# Antibody Fv substitutions against a Rhizobium BON domain-containing protein

Target sequence: MVFKERTFFGTDPGDVAADQPADLEARVADTLAAMRDIEASDVSVVSRGNTIVLSGFIGSPDEADRAVEAAKSVEGVNEVVNQLTIPEMRN

Starting Fv, numbered sequentially along each chain: VH: EVQLVQSGAEVKKPGESLKISCKGSGYTSTFPYVHWVRQAPGQRLEWMGSISTDTGKPAYNQKFKDRFVFSLDTSVSTAYLQISSLKAEDTAVYYCARILNMALRYWGQGTTVTVSS VL: DIQMTQSPSSVSASVGDRVTITCSASQGIRKLLNWYQQKPGKAPKLLIYHASRLQSGVPSRFSGSGSGTDFTLTISSLQPEDFATYYCQYNSISLGTFGGGTKLEIK

Predicted starting complex, target first:
């Protein structure tokens, strides 16, 4: 049976996934921005389906670990790819 | 369904040690992040700290950085809280919990610890 | 460190009443504020996360609001099963603090 009469059921397997990429991306970014134990202003958040890619700059390895854990806590995130860089300190 | 099942009640004397277990189930993937929360009789909830299931790195509330050790055995989806050199003021219910959306969504049933001389 | 101050410490109310509980943080926590319900002898139950988001399975009579330092939990029409202690909480990966609790008793 082809679901021609219904646009969103039975035609595309991912059209109405639990979380849309833009919504998931924004929710992760909001979570990171709200944390007090990381500085997230230079962190980029991109979703690939239910995978979150974190890139950009963060202050320490401990902050990077906390950012990854916070992103994993967001409902709908299945995997987090850590591409965060710890910039070299300068005087 | 995510469930956290804690080990049973403990009655101890000052100076002894104990180890509370928190076994998780109902996940489709690895056992993620665990928090520990204490509640002394008639008192507020106290956040003790957390441990990352990916790295094994704990983070302790400053109040609990001595005598309290978080650990994991990921092969059996179990987190542990070890308390050494028990004191009467350690008498409390100890909860494990798991986060979702930075909130403690899933809670163990609690482990009652009584320390009396 | 961040301290969370809840008010009132206790409240007596009747079934059907509107009840408001407040929580103040000593420093800005944006919206990382959670609300929990705890009944005697039971583990806490998550009601609200991210200041205003209702956890799945929680009745719609519960609502949360606020940002920064001042937050409110409202129960729009109190039910018999709502008599419990309520806690606010700031939670992060390496930081967490609960408020002192608000005991909601039947009048």
């Amino acid at each position: 049976m082809v679901f021609k009469e219904r646009t969103f059921f039975g035609t595309d397997p991912g059209d109405v996934a639990a979380d849309q990429p833009a919504d998931l991306e924004a929710r992760v970014a909001d979570t990171l921005a709200a944390m007090r134990d990381i500085e997230a202003s230079d962190v980029s958040v991109v979703s690939r389906g239910n995978t979150i890619v974190l890139s950009g700059f963060i202050g320490s390895p401990d902050e990077a670990d906390r950012a990854v854990e916070a992103a994993k806590s967001v409902e709908g995130v299945n995997e987090v790819v850590n591409q965060l860089t710890i910039p070299e300190m300068r005087n | 369904e995510v469930q956290l099942v804690q080990s049973g009640a403990e009655v101890k004397k000052p100076g002894e040690s104990l180890k509370i277990s928190c076994k998780g189930s109902g996940y489709t993937s690895t056992f993620p992040y665990v928090h520990w929360v204490r509640q002394a009789p008639g008192q507020r909830l106290e956040w003790m700290g957390s441990i990352s299931t990916d790295t094994g790195k704990p983070a302790y509330n400053q109040k609990f950085k001595d005598r309290f050790v978080f650990s994991l055995d990921t092969s059996v989806s179990t987190a542990y809280l070890q308390i050494s050199s028990l004191k009467a003021e350690d008498t409390a219910v100890y909860y494990c919990a798991r986060i979702l959306n930075m909130a403690l969504r899933y809670w163990g049933q609690g482990t009652t610890v009584t320390v009396s001389s | 460190d961040i301290q969370m101050t809840q008010s009132p410490s206790s409240v007596s109310a009747s079934v059907g009443d509107r009840v408001t509980i407040t929580c103040s943080a000593s420093q800005g926590i944006r919206k990382l504020l959670n609300w929990y319900q705890q009944k005697p002898g039971k583990a806490p139950k998550l009601l609200i996360y991210h200041a205003s988001r209702l956890q799945s399975g929680v009745p719609s009579r519960f609502s949360g609001s606020g940002s920064g330092t001042d937050f409110t939990l409202t129960i729009s029409s109190l039910q018999p099963e709502d008599f419990a202690t309520y806690y606010c909480q700031y939670n992060s990966i390496s930081l967490g603090t609960f408020g002192g609790g608000t005991k909601l008793e039947i009048k």

All structures and binding effects here are computed predictions, not laboratory measurements.

## CDR-L3 and CDR-H3

Design 1 changes light-chain Ser92, which hydrogen-bonds to target Asp37, to Tyr. Predicted binding is greatly reduced relative to the starting Fv, which remains the parent until a design outranks it. The variant cannot be placed reliably, perhaps because the ring crowds the target loop.

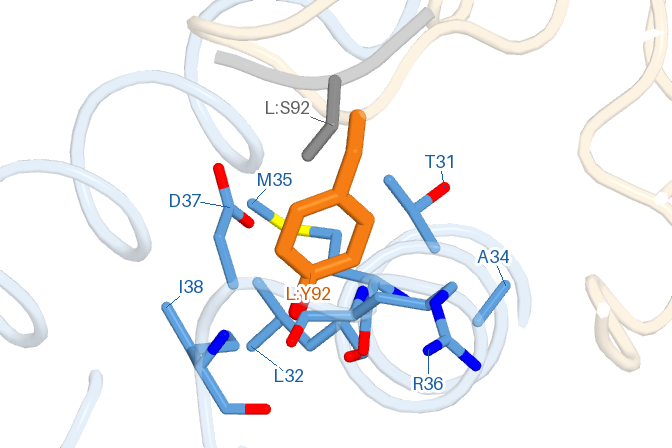
Light-chain Ser92 to Tyr, overlaid on the parent's pose near target Met35, Arg36 and Asp37, with the old side chain gray, the new one orange and target residues blue. Throughout, dashed lines are the polar contacts of just the one model drawn; the text goes by what most predictions agree on, which may be fewer bonds.

Design 2 takes light-chain Tyr90, which rests against target Arg36, to Asn. Predicted affinity falls sharply. No dependable binding geometry emerges, but a small amide plausibly cannot replace the ring's packing.

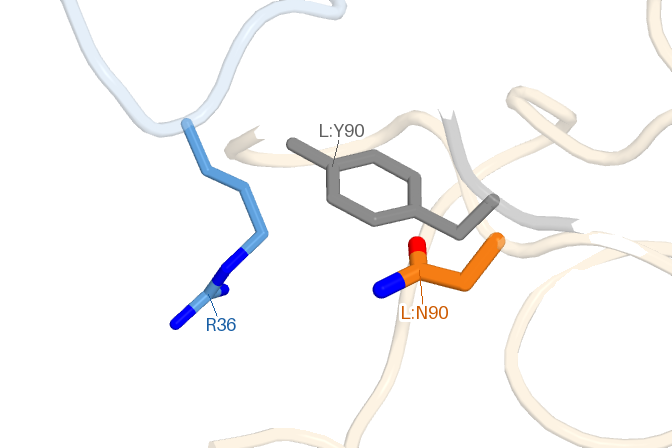
Light-chain Tyr90 to Asn, overlaid on the parent's pose beside target Arg36.

In design 3, heavy-chain Leu100 to Phe alters a residue lying against target Glu75. The design ranks lower than the parent. Phe still meets Glu75, while the Fv shifts and heavy-chain Pro32 reaches target Glu69. The contacts do not explain the decline.

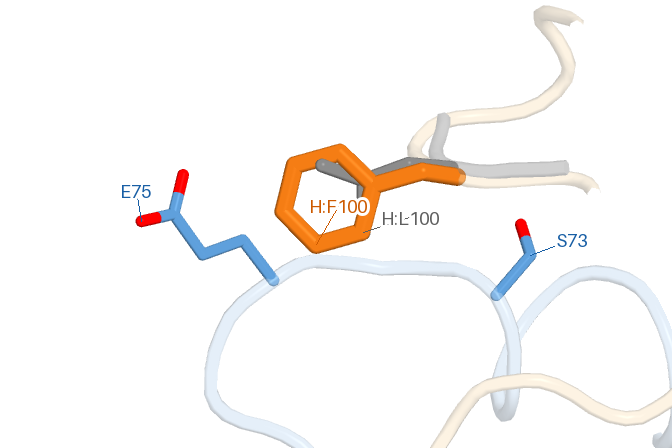
Heavy-chain Leu100 to Phe near target Ser73 and Glu75, with the parent overlaid on the new pose.

Design 4 is heavy-chain Met102 to Ile. The Met side chain sits among target Thr31, Met35 and Ala70, and its backbone hydrogen-bonds to target Ser73. The substitution is predicted to destabilize the complex severely. The resulting pose is uncertain; this largely nonpolar patch may suit a flexible, unbranched chain better than a beta-branched one.

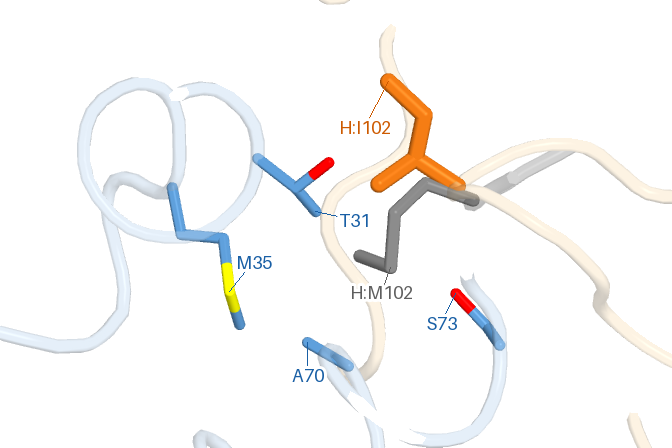
Heavy-chain Met102 to Ile, overlaid on the parent's pose among target Thr31, Met35, Ala70 and Ser73.

## CDR-H1 and the light-chain loops

Design 5 changes heavy-chain Tyr33, which leans on Glu69 in a target helix, to Arg. Predicted affinity rises sharply. Arg keeps that contact and adds a salt bridge to Glu69. Heavy-chain Pro32 also meets Glu69, while heavy-chain Lys57 loses its salt bridge to target Asp65. A well-placed positive charge on this acidic helix face probably accounts for the gain. This design becomes the parent.

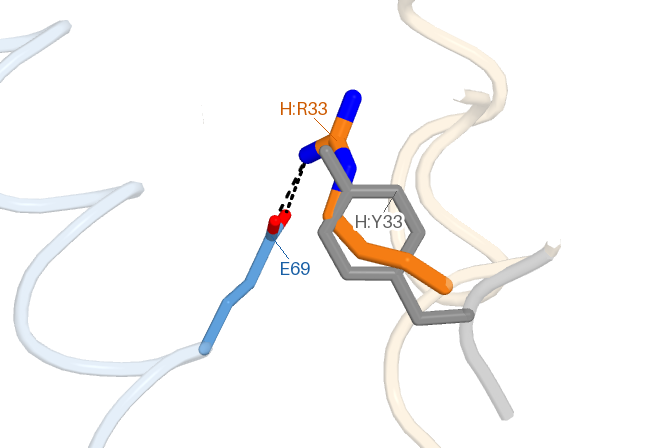
Heavy-chain Tyr33 to Arg beside target Glu69, with the previous parent overlaid on the new pose.

Design 6, light-chain Ile93 to Val, shortens a side chain touching target Met35, Arg66, Glu69 and Ala70. Predicted binding is essentially unchanged, and Ile stays. Val reaches only Glu69 and Ala70, and the shifted pose loses other contacts, including the hydrogen bond from light-chain Ser94 to target Asp37. The remaining packing appears sufficient.

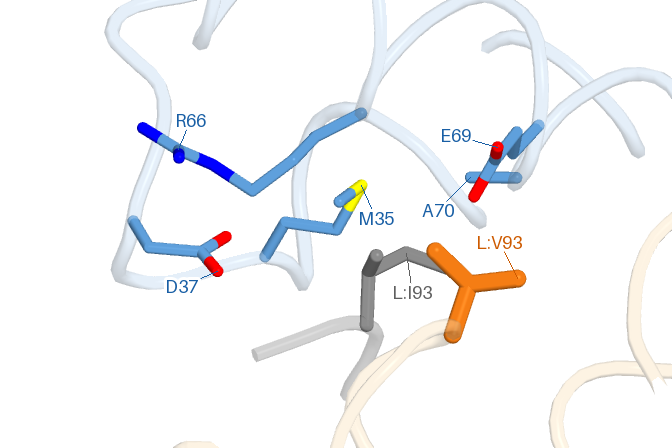
Light-chain Ile93 to Val among target Met35, Arg66, Glu69 and Ala70.

Light-chain Gly28 hydrogen-bonds through its backbone to target Arg36, and design 7 changes it to Ala. It ranks about level with the parent and is not carried forward. The bond survives a shift in pose, as is reasonable for an interaction that needs no side chain.

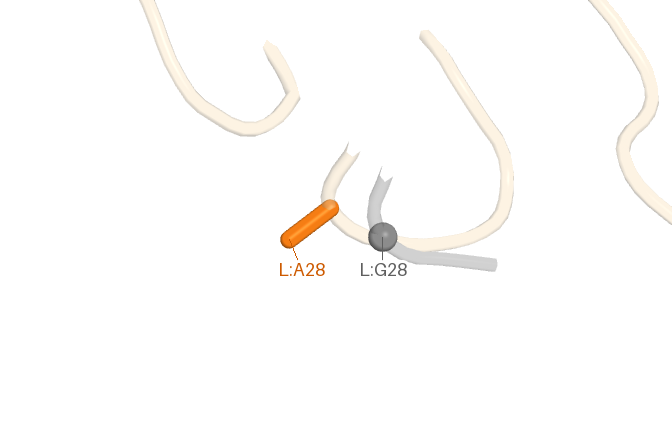
Light-chain Gly28 to Ala, with no target residue close enough to show.

Design 8 takes heavy-chain Pro32, in contact with target Glu69, Lys72 and Ser73, to Glu. This is predicted to diminish binding greatly. Glu touches only Lys72, without a salt bridge, and light-chain Ile93 leaves target Ala70 as the Fv moves. Repulsion from Glu69, or loss of proline's hold on the loop shape, could be responsible.

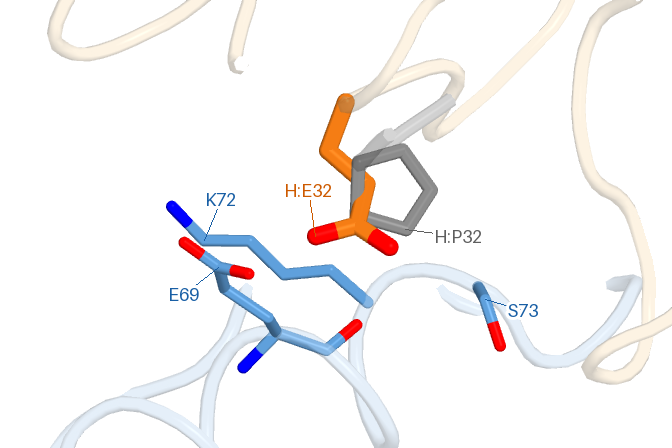
Heavy-chain Pro32 to Glu near target Glu69, Lys72 and Ser73.

Design 9 is light-chain Tyr90 to Glu; in this parent the ring only grazes target Arg36. The design ranks far lower. Glu forms a salt bridge with Arg36, but the pose shifts: heavy-chain Ser52 loses its hydrogen bond to target Glu69, and light-chain Ile93 leaves target Arg66 and Glu69. Together with the Asn result, this suggests that the ring supports the shape of CDR-L3.

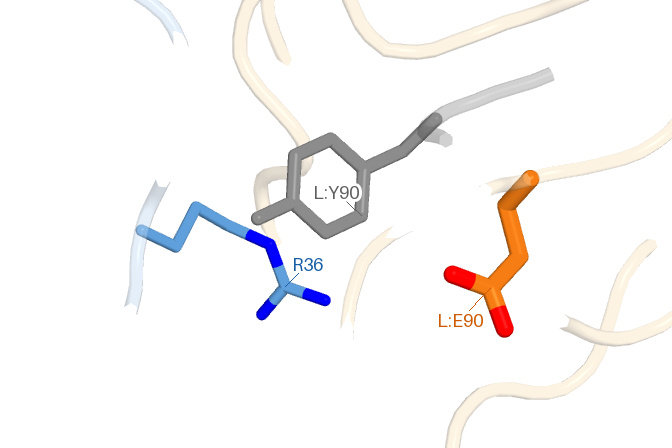
Light-chain Tyr90 to Glu beside target Arg36.

Design 10 repeats light-chain Ser92 to Tyr on the current parent, where Ser still hydrogen-bonds to target Asp37. Predicted affinity again falls steeply. The ring lies against target Met35, Asp37 and Arg66, but the Fv is displaced, separating heavy-chain Met102 from Met35 and light-chain Ser94 from Asp37. Excess bulk is the likely problem in both backgrounds.

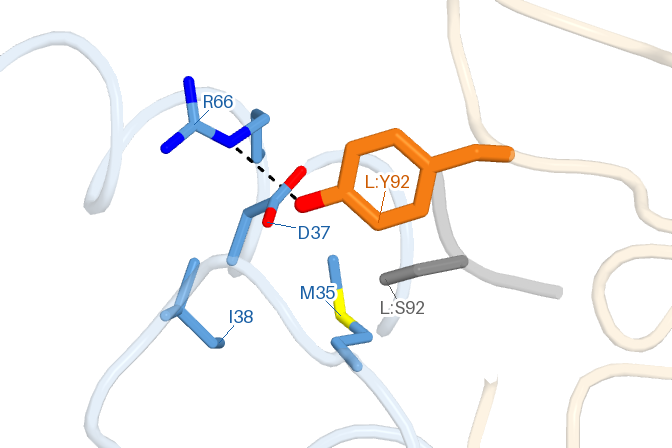
Light-chain Ser92 to Tyr among target Met35, Asp37, Ile38 and Arg66.

## CDR-H2 and CDR-L1

Design 11 changes heavy-chain Lys57, salt-bridged to target Asp62, to Arg. Predicted affinity holds roughly steady, and Lys is retained. Arg finds no lasting target contact, and in the shifted pose light-chain Arg53 touches target Asp19. The Asp62 bridge seems dispensable.

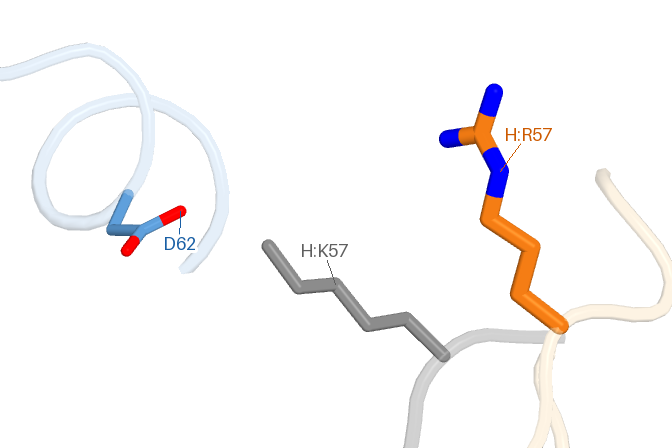
Heavy-chain Lys57 to Arg near target Asp62.

In design 12, heavy-chain Ser52 to Arg replaces a hydrogen-bond partner of target Glu69. Predicted binding is strongly reduced. No trustworthy pose results. Although Arg complements the nearby acidic residues in charge, it may be too long for this space.

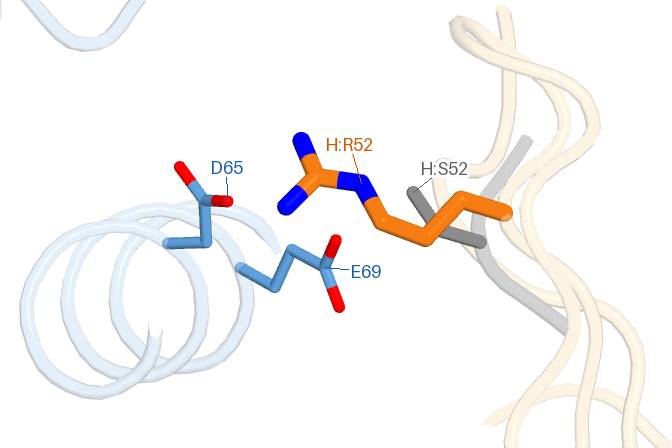
Heavy-chain Ser52 to Arg, overlaid on the parent's pose near target Asp65 and Glu69.

Design 13 takes light-chain Leu32, nestled against target Ala34 and Met35, to His. The substitution is predicted to destabilize the complex substantially. In a shifted pose, His touches both residues and hydrogen-bonds to their backbone. These bonds may not repay the cost of burying a polar ring in place of Leu.

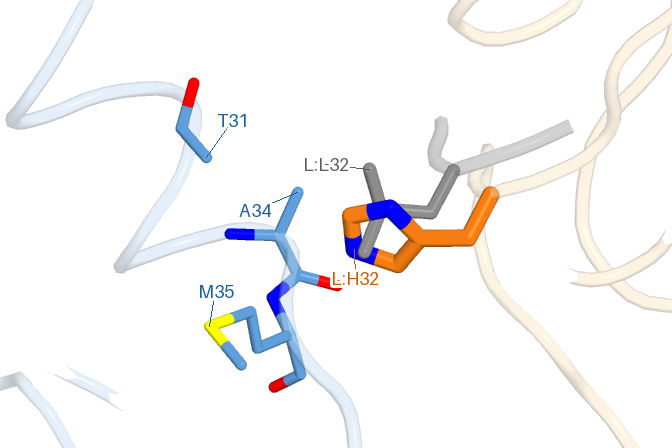
Light-chain Leu32 to His beside target Thr31, Ala34 and Met35.

Light-chain Ile29 makes only glancing contact with target Ala34 and Arg36, and design 14 changes it to Arg. It ranks far below the parent. Arg has no persistent target partner, and the Fv moves, parting heavy-chain Pro32 from target Lys72 and heavy-chain Met102 from target Met35. Ile probably anchors CDR-L1 from within, a role poorly suited to a charged residue.

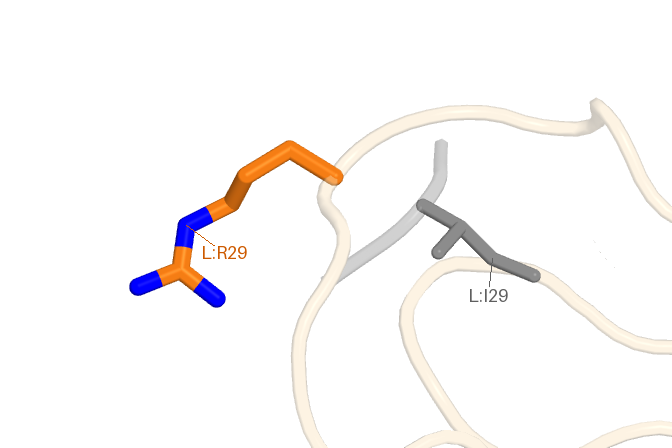
Light-chain Ile29 to Arg, with the parent overlaid on the new pose and no target residue close enough to show.

Design 15 is heavy-chain Asp54 to Tyr, replacing a residue salt-bridged to target Lys72. Predicted binding is improved. The ring lies across target Asp65, Val68 and Glu69, and heavy-chain Thr55 now touches Asp65. Some contacts lapse, including the hydrogen bond from light-chain Ser92 to target Asp37. Covering more of the helix and removing a negative charge near Glu69 plausibly outweigh these losses. This design becomes the parent.

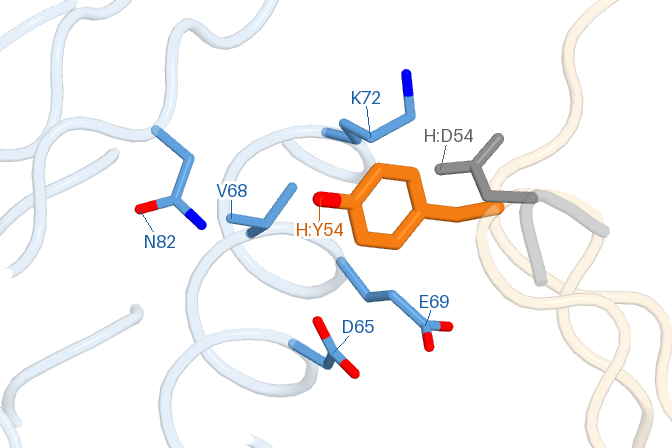
Heavy-chain Asp54 to Tyr near target Asp65, Val68, Glu69 and Lys72.

Design 16 changes light-chain Gly28, still bonded through its backbone to target Arg36, to Lys. Predicted binding is about the same, so Gly stays. The backbone bond persists, as with Ala, suggesting that side-chain identity matters little here.

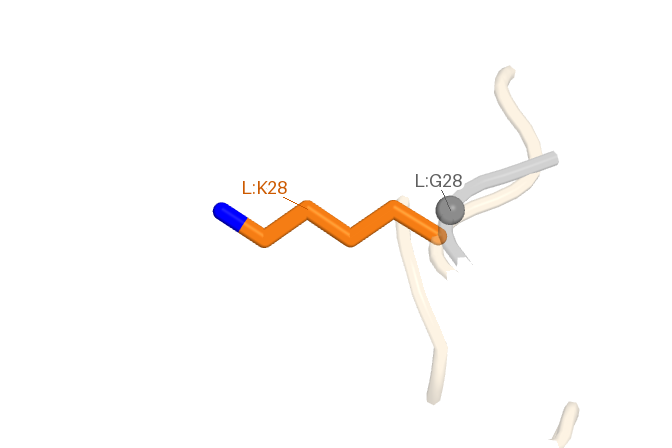
Light-chain Gly28 to Lys, with no target residue close enough to show.

Design 17 applies heavy-chain Ser52 to Arg to the current parent, in which Ser hydrogen-bonds to target Glu69. The substitution is predicted to diminish binding sharply. The Fv adopts a different pose, with Arg salt-bridging to target Glu39 and hydrogen-bonding to the backbone of target Ile38. As in design 12, Arg apparently does not fit the original arrangement.

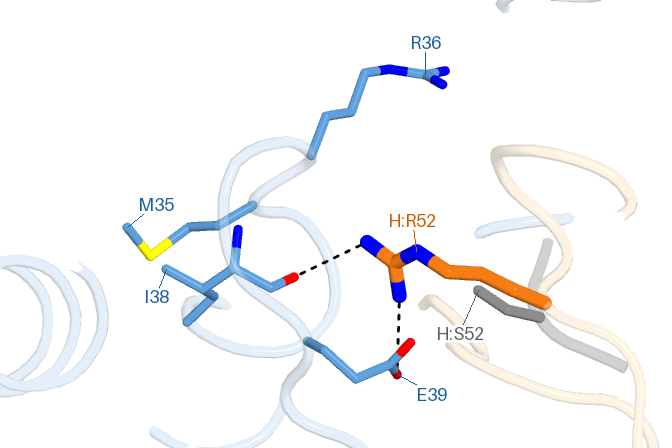
Heavy-chain Ser52 to Arg near target Ile38 and Glu39, with the parent overlaid on the new pose.

## The whole interface

Design 15 is the best overall, carrying heavy-chain Tyr33 to Arg and Asp54 to Tyr. It ranks far higher than the starting Fv, and its interface is predicted with confidence.

Its sequence: VH: EVQLVQSGAEVKKPGESLKISCKGSGYTSTFPRVHWVRQAPGQRLEWMGSISTYTGKPAYNQKFKDRFVFSLDTSVSTAYLQISSLKAEDTAVYYCARILNMALRYWGQGTTVTVSS VL: DIQMTQSPSSVSASVGDRVTITCSASQGIRKLLNWYQQKPGKAPKLLIYHASRLQSGVPSRFSGSGSGTDFTLTISSLQPEDFATYYCQYNSISLGTFGGGTKLEIK

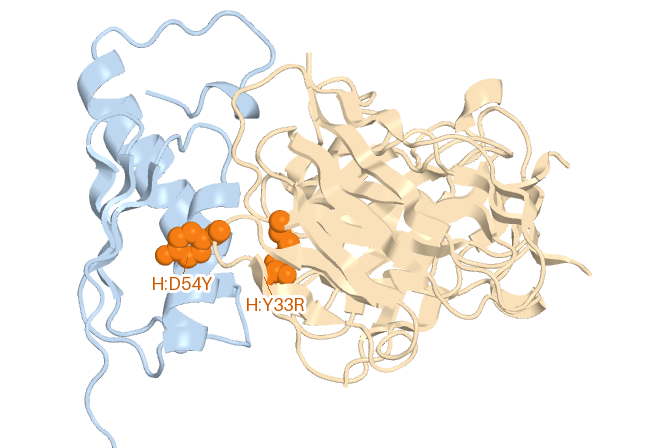
The final complex, with the target pale blue, the Fv pale orange and side chains that differ from the start as orange spheres.

Along the target helix bearing Asp65 and Glu69, the predictions favor a positive charge at heavy-chain 33, an aromatic ring at heavy-chain 54, a small hydrogen-bonding residue at heavy-chain 52 and Pro at heavy-chain 32. Near target Ser73 and Glu75, they favor keeping heavy-chain Leu100 and the flexible Met102, with Asn101 between them bonding to the target backbone.

Around target Ala34 to Asp37, they favor nonpolar light-chain Ile29 and Leu32, aromatic light-chain Tyr90 and a small residue at light-chain 92. Light-chain Gln27 and Arg30 supply hydrogen bonds but are untested. Light-chain 28 and 93 and heavy-chain 57 tolerate the substitutions tried.

The predictions disfavor bulk at heavy-chain 52 or light-chain 92, an acidic side chain beside target Glu69, and polar replacements for residues that seem to support the loops. A new salt bridge or hydrogen bond is no assurance of better predicted binding when the rest of the interface moves with it.